User: The target is a hemerythrin-like domain-containing protein from Streptomycetaceae.

Target sequence: MGHGGDVIQELTTDHREVDELFGQFEDALPGSADRKRLVDAITIELVRHSVAEEMHLYPAVREHLEEGDALADKEIADHARVEQLLKDLEERAPDDTDFDRLVVKLKTEVTSHVDDEENHLFPQLRNHVHSYILESLGEKVREAKKTAPTRPHPAAPSKPPANRLLAPGLGLVDRARDYVTGRGR

Starting binder: QTIDFRFSDLADRGAEYGGKYVSGNDDPSYRRIGKAAAEEMIAILDALDTPEAREYRDALQQLYDAVYIQ

In silico complex, binder last:
Amino acid sequence: MGHGGDVIQELTTDHREVDELFGQFEDALPGSADRKRLVDAITIELVRHSVAEEMHLYPAVREHLEEGDALADKEIADHARVEQLLKDLEERAPDDTDFDRLVVKLKTEVTSHVDDEENHLFPQLRNHVHSYILESLGEKVREAKKTAPTRPHPAAPSKPPANRLLAPGLGLVDRARDYVTGRGR
Amino acid sequence: QTIDFRFSDLADRGAEYGGKYVSGNDDPSYRRIGKAAAEEMIAILDALDTPEAREYRDALQQLYDAVYIQ
């Protein structure tokens, strides 16, 4: 359960929560409804996390770090690959022959992305961005996650200002759909 | 359930076509299809008898008004 602290603390907590969900997936019976429920939970957490990063973290990376555009573009490219894997899993039954293989691929992509952020990007932010800015970004990311999409939308914009306009609307539609269909419960 | 499938289809269309319309695409079908999907989602939520469905219905009505009626 991640909340509070600066943006690096907030996002690192998200990463550990996703790690825990992958562990629970691996412990659950292959082909089971539990595995589908866990992939849905992973999708919800990853999409909310990634959209909040795209709305607030990566613009700050572009603004404050010398190679900021290249760093942000790389992270967004990672997100696009992850989001396409999440989209491929969204309508797939947990007993489908490709389901577990796609989750393994997802975990691989997520792990690589998380390692890069935690070992490369976040230290640069800590060293080059004033601590009060990192605290402010933490608040913005927490707020963005509350209304962010819960389902993958690969065609949606990944940069402000367009993503800040569209994300809350997509999030509302996703949450209404989740309520009606029972997903994520 | 049949309503689950119907709502999911409307949500997919509403998000895709409404999103393209809001993003500045001027193909008139994006507005028409997105608007119709939103209207039907609102009607389905309105017909559900729960406080949670009412909250989503009211919020979706506000979004609909801002996007399609302004």

All structures and effects on binding here are computed, not measured.

The binder's Asp12, in helix 1, forms a salt bridge with target Arg177. Does D12P reduce affinity?

Reply: Yes, predicted affinity falls sharply, so the starting binder remains the working design. No reliable pose emerges. Proline cannot form the salt bridge and probably disrupts the helix too.

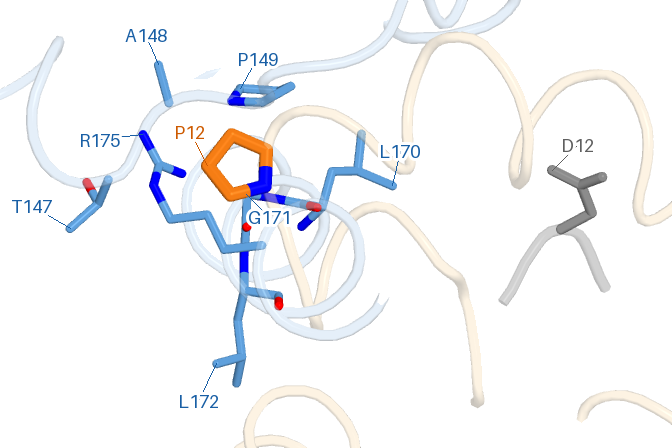
D12P overlaid on the earlier pose, with the old side chain gray, the new one orange and target residues, including Leu170, Leu172 and Arg175, blue. In every panel, a dashed line is a polar contact in that particular model; a bond that most other predictions lack is treated as absent in the text.

User: Binder Leu60, in helix 3, rests against target Leu172. I only have budget for mutants that improve binding. Does L60Y qualify?

Reply: It doesn't; modelled binding drops steeply, and Leu60 stays. The mutant's placement is uncertain, but tyrosine may be too large and polar for this hydrophobic contact.

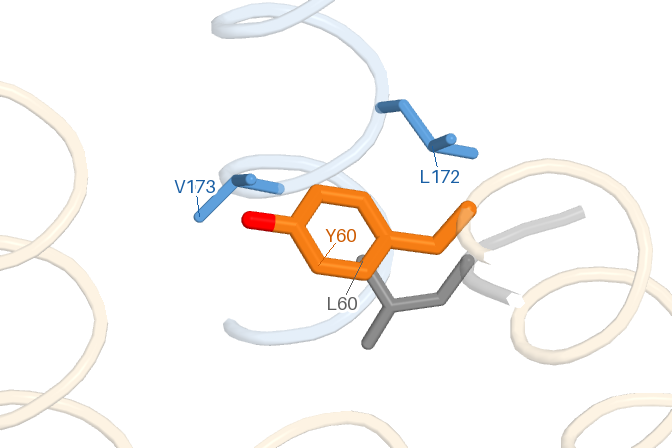
L60Y with target Leu172 and Val173.

User: Binder Glu52, in helix 3, lies against target Tyr179. Say whether E52W raises binding.

Reply: It doesn't; predicted binding is far lower, so Glu52 stays. There is no trustworthy pose to inspect, though the bulky indole may not fit beside Tyr179.

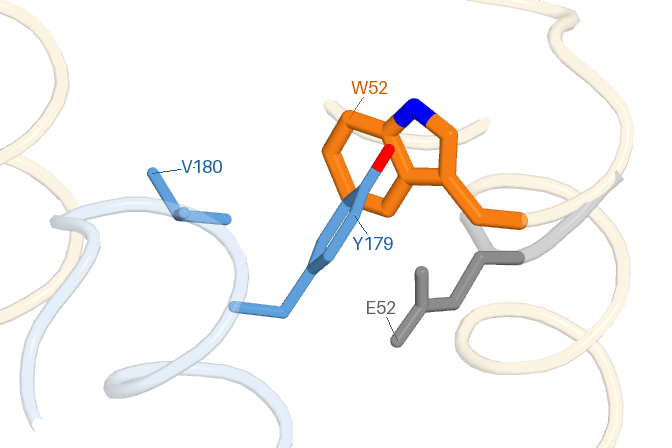
E52W overlaid on the earlier pose, with target Tyr179 and Val180.

User: Binder Phe7, in helix 1, contacts target Ala176, Arg177 and Val180. Is F7W favourable for binding?

Reply: No, it is predicted to be very unfavourable, and Phe7 is kept. The complex becomes uncertain. This patch perhaps accommodates one ring but not two.

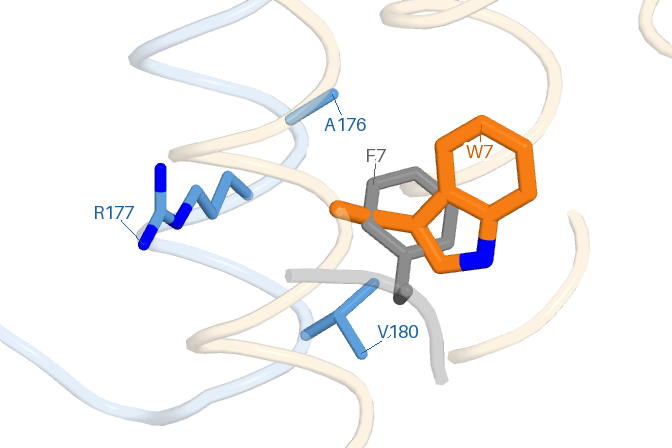
F7W overlaid on the earlier pose, with target Ala176, Arg177 and Val180.

User: Binder Ser23, in helix 1, just grazes target Leu166. Is S23D likely to strengthen binding?

Reply: No, it is expected to weaken it, so Ser23 stays. Aspartate makes no consistent contact, and binder Val22 loses its packing against target Leu165. A charge probably suits these leucines poorly.

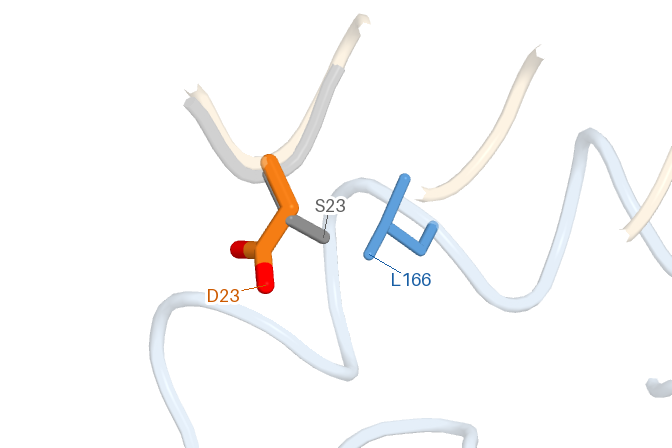
S23D with target Leu166.

User: Binder Asp4, in helix 1, sits against target Thr181. Does D4A reduce affinity?

Reply: No, computed affinity rises greatly, and D4A enters the working design. Alanine touches the same threonine, so that contact doesn't explain the gain. It may help by favouring the helix or removing a charge from the interface.

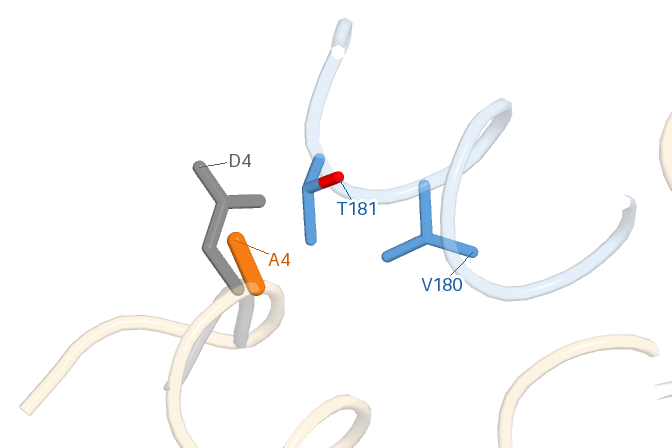
D4A with target Val180 and Thr181.

User: Binder Glu52 now forms a salt bridge with target Arg185 as well as touching Tyr179. Does E52F qualify as an improvement?

Reply: It doesn't; predicted binding falls heavily, and Glu52 remains. No dependable pose is found. As with tryptophan, aromatic bulk seems unwelcome here.

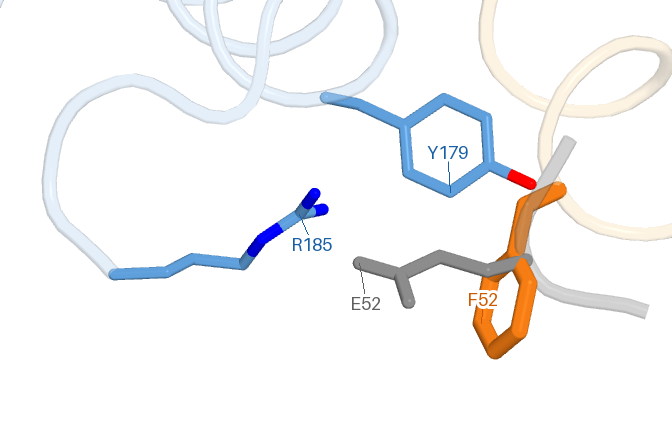
E52F with target Tyr179 and Arg185.

User: Binder Ala15, in helix 1, only brushes target His153 and Leu170. Say whether A15Q raises binding.

Reply: It does in the predictions, and A15Q is carried forward. Glutamine packs against target Leu170 and Val173 and hydrogen-bonds to Asp174 and the Leu170 backbone. The longer side chain and its amide likely supply more than is lost as binder Tyr56 stops packing against target Leu172.

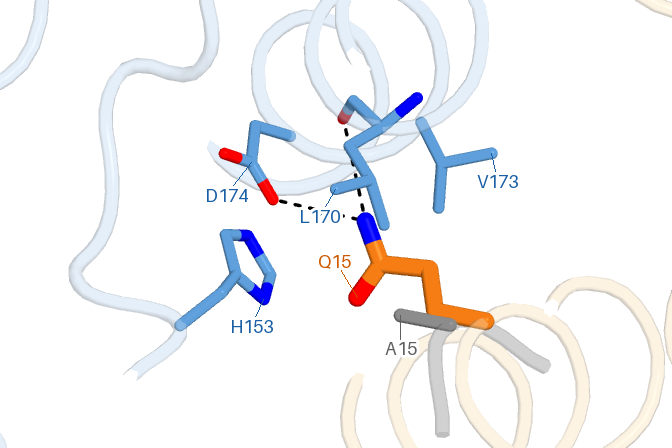
A15Q with target His153, Leu170, Val173 and Asp174.

User: Binder Ala53, in helix 3, nestles against target Tyr179. Is A53M a favourable change?

Reply: No, modelled binding is much weaker, so Ala53 stays. The mutant cannot be placed reliably. Methionine may need more room than the target's ring leaves.

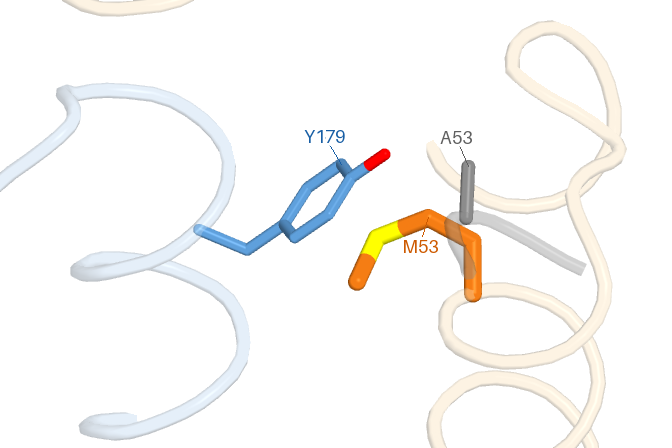
A53M with target Tyr179.

User: Binder Ser23 still scarcely reaches target Leu166. Is S23L likely to strengthen binding?

Reply: Yes, predicted binding improves, and S23L joins the working design. Leucine contacts target Pro157, Ala162 and Leu166. Together with the aspartate result, this suggests a patch that rewards a nonpolar side chain.

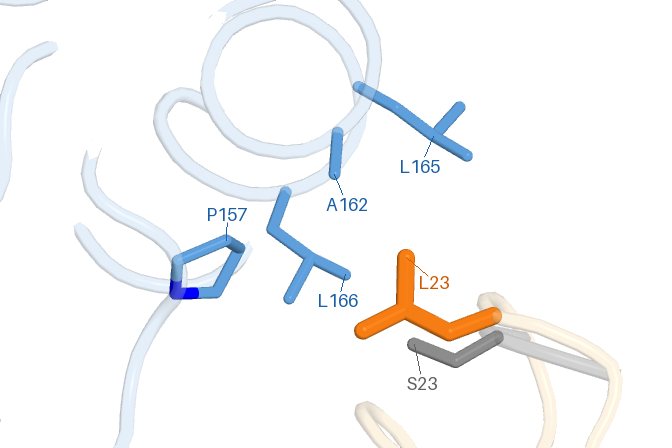
S23L with target Pro157, Ala162, Leu165 and Leu166.

User: Binder Leu63, in helix 3, leans on target Gly169 and Leu172. Does L63K reduce affinity?

Reply: No, computed affinity seems steady, and the working design keeps Leu63. Lysine only skims target Leu165, Gly169 and Leu172, suggesting that close packing here contributes little.

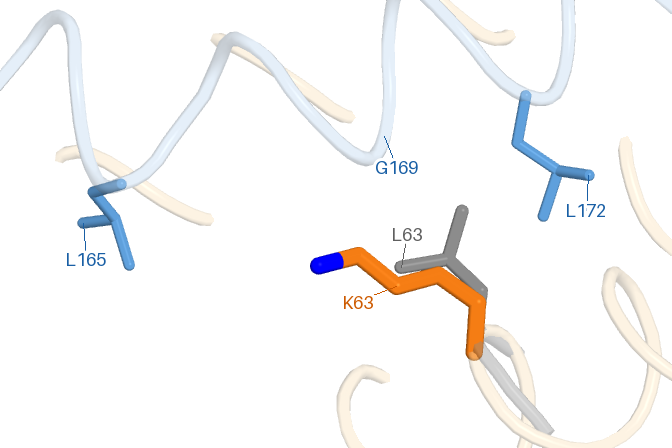
L63K with target Leu165, Gly169 and Leu172.

User: Binder Val22, in helix 1, meets target Leu165 and Leu166. Does V22Y merit a place in my budget?

Reply: It doesn't; expected binding plunges, so Val22 stays. The bound arrangement is uncertain, but tyrosine may crowd the two leucines.

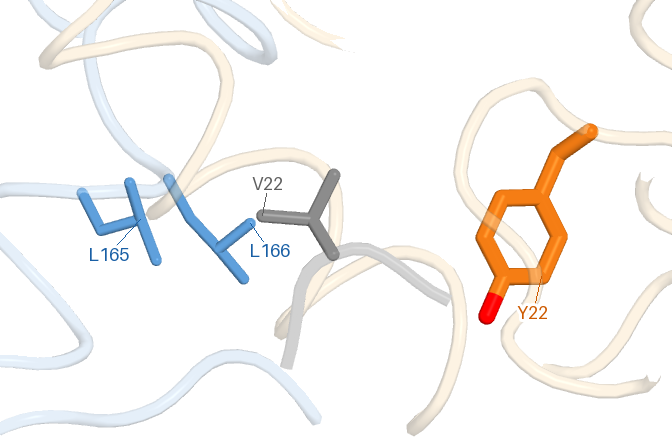
V22Y overlaid on the earlier pose, with target Leu165 and Leu166.

User: Binder Leu45, in helix 2, makes marginal contact with target Ala176 and Val180. Say whether L45T raises binding.

Reply: It doesn't; predicted binding is flat, and Leu45 is retained. Threonine has no lasting target contact, while binder Tyr56 regains its packing against target Leu172. Position 45 is probably peripheral to the interface.

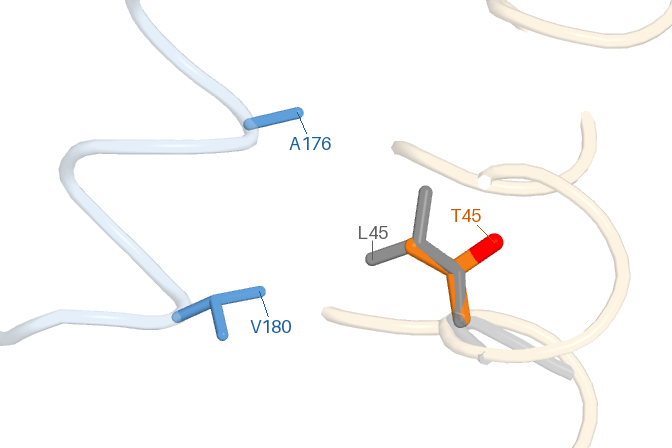
L45T with target Ala176 and Val180.

User: With binder Val22 still against target Leu165 and Leu166, could you say whether V22L is favourable?

Reply: It is predicted to be neutral, so Val22 remains. Leucine packs against Leu166 alone. The site apparently tolerates a slightly larger aliphatic side chain, though not tyrosine's ring.

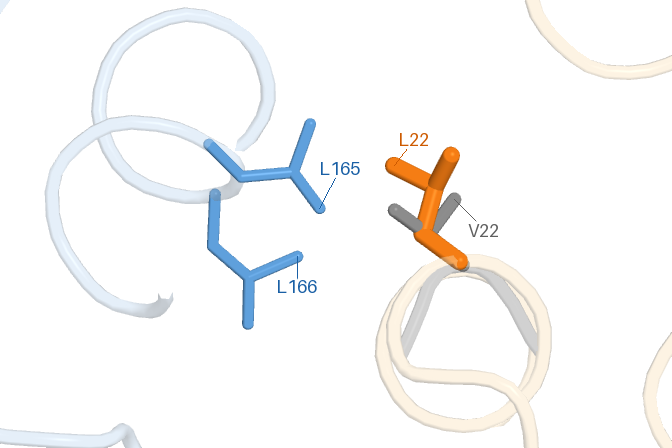
V22L with target Leu165 and Leu166.

User: Binder Gln15 contacts target Leu170 and Val173, with hydrogen bonds to Asp174 and the Leu170 backbone. Is Q15K likely to strengthen binding?

Reply: No, modelled binding weakens drastically, and Gln15 stays. Lysine might seem a good partner for Asp174, yet no credible pose results. Since alanine is tolerated, lost hydrogen bonds are probably only part of the cause; placing a charge against Leu170 and Val173 may be costly.

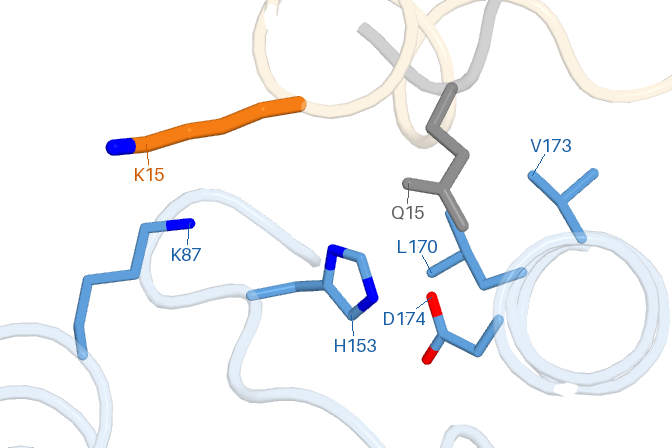
Q15K overlaid on the earlier pose, with target Lys87, His153, Leu170, Val173 and Asp174.

User: Binder Leu63 still covers target Gly169 and Leu172. Does L63S reduce affinity?

Reply: No, predicted affinity is about the same, and Leu63 is kept. Serine makes only faint contact with Leu172. As with lysine, the leucine's packing looks dispensable.

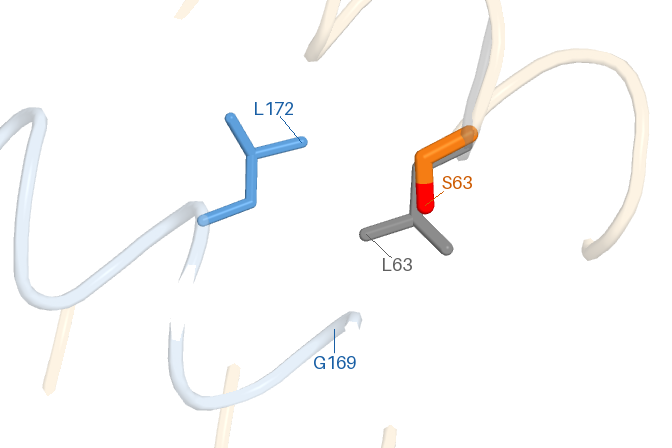
L63S with target Gly169 and Leu172.

User: Binder Glu52 touches target Tyr179 and pairs with Arg185. Does E52S qualify as a gain in binding?

Reply: It doesn't; computed binding is level, so Glu52 stays. Serine still contacts Tyr179, but the salt bridge goes, as does binder Ala53's packing against that ring. The aromatic mutants at position 52 therefore probably suffer from bulk rather than from the missing charge.

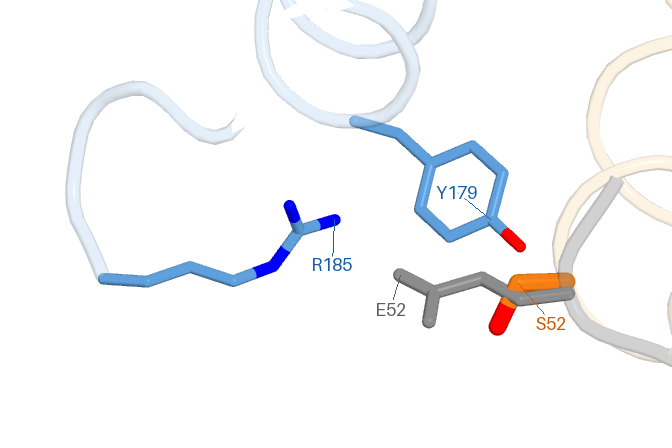
E52S with target Tyr179 and Arg185.

User: Which design ranks best overall?

Reply: The one carrying D4A, A15Q and S23L, which is predicted to bind far better than the start and has a confidently modelled interface.

Its sequence: QTIAFRFSDLADRGQEYGGKYVLGNDDPSYRRIGKAAAEEMIAILDALDTPEAREYRDALQQLYDAVYIQ

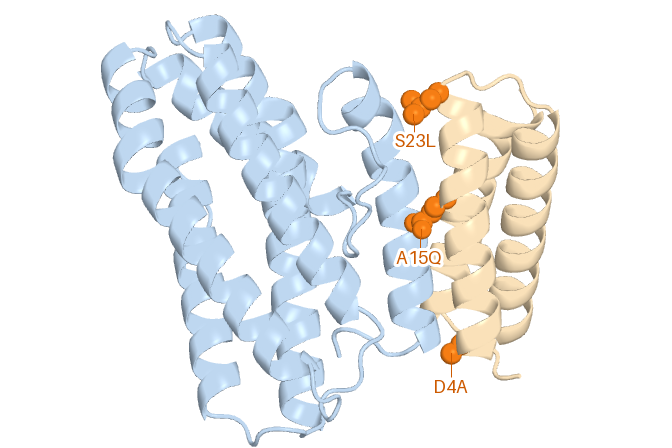
The whole final complex, with the target pale blue, the binder pale orange and the side chains that differ from the start as orange spheres.

User: What does this target want from a binder?

Reply: The predictions favour helices 1 and 3 lying along the target's largely hydrophobic stretch from Ala162 to Thr181, with polar partners for its charged residues.

On binder helix 1, they favour a small alanine at 4, phenylalanine at 7, a modest aliphatic residue at 22 and leucine at 23 for the patch around target Leu166. Binder Gln15 offers a neutral amide to target Asp174 and the Leu170 backbone, while binder Ser8 and Asp12 engage target Arg177.

On helix 3, they favour Leu60 against target Leu172, and Ala53 and a non-bulky residue at 52 beside target Tyr179, which binder Thr50 and Tyr56 also contact. Binder positions 45 and 63 look more forgiving.

They argue against proline at 12, lysine at 15, aspartate at 23, and extra bulk in the form of tryptophan at 7, tyrosine at 22 or 60, aromatics at 52 and methionine at 53. Larger side chains improve predicted binding only at 15 and 23, where the starting residues hardly reach the target.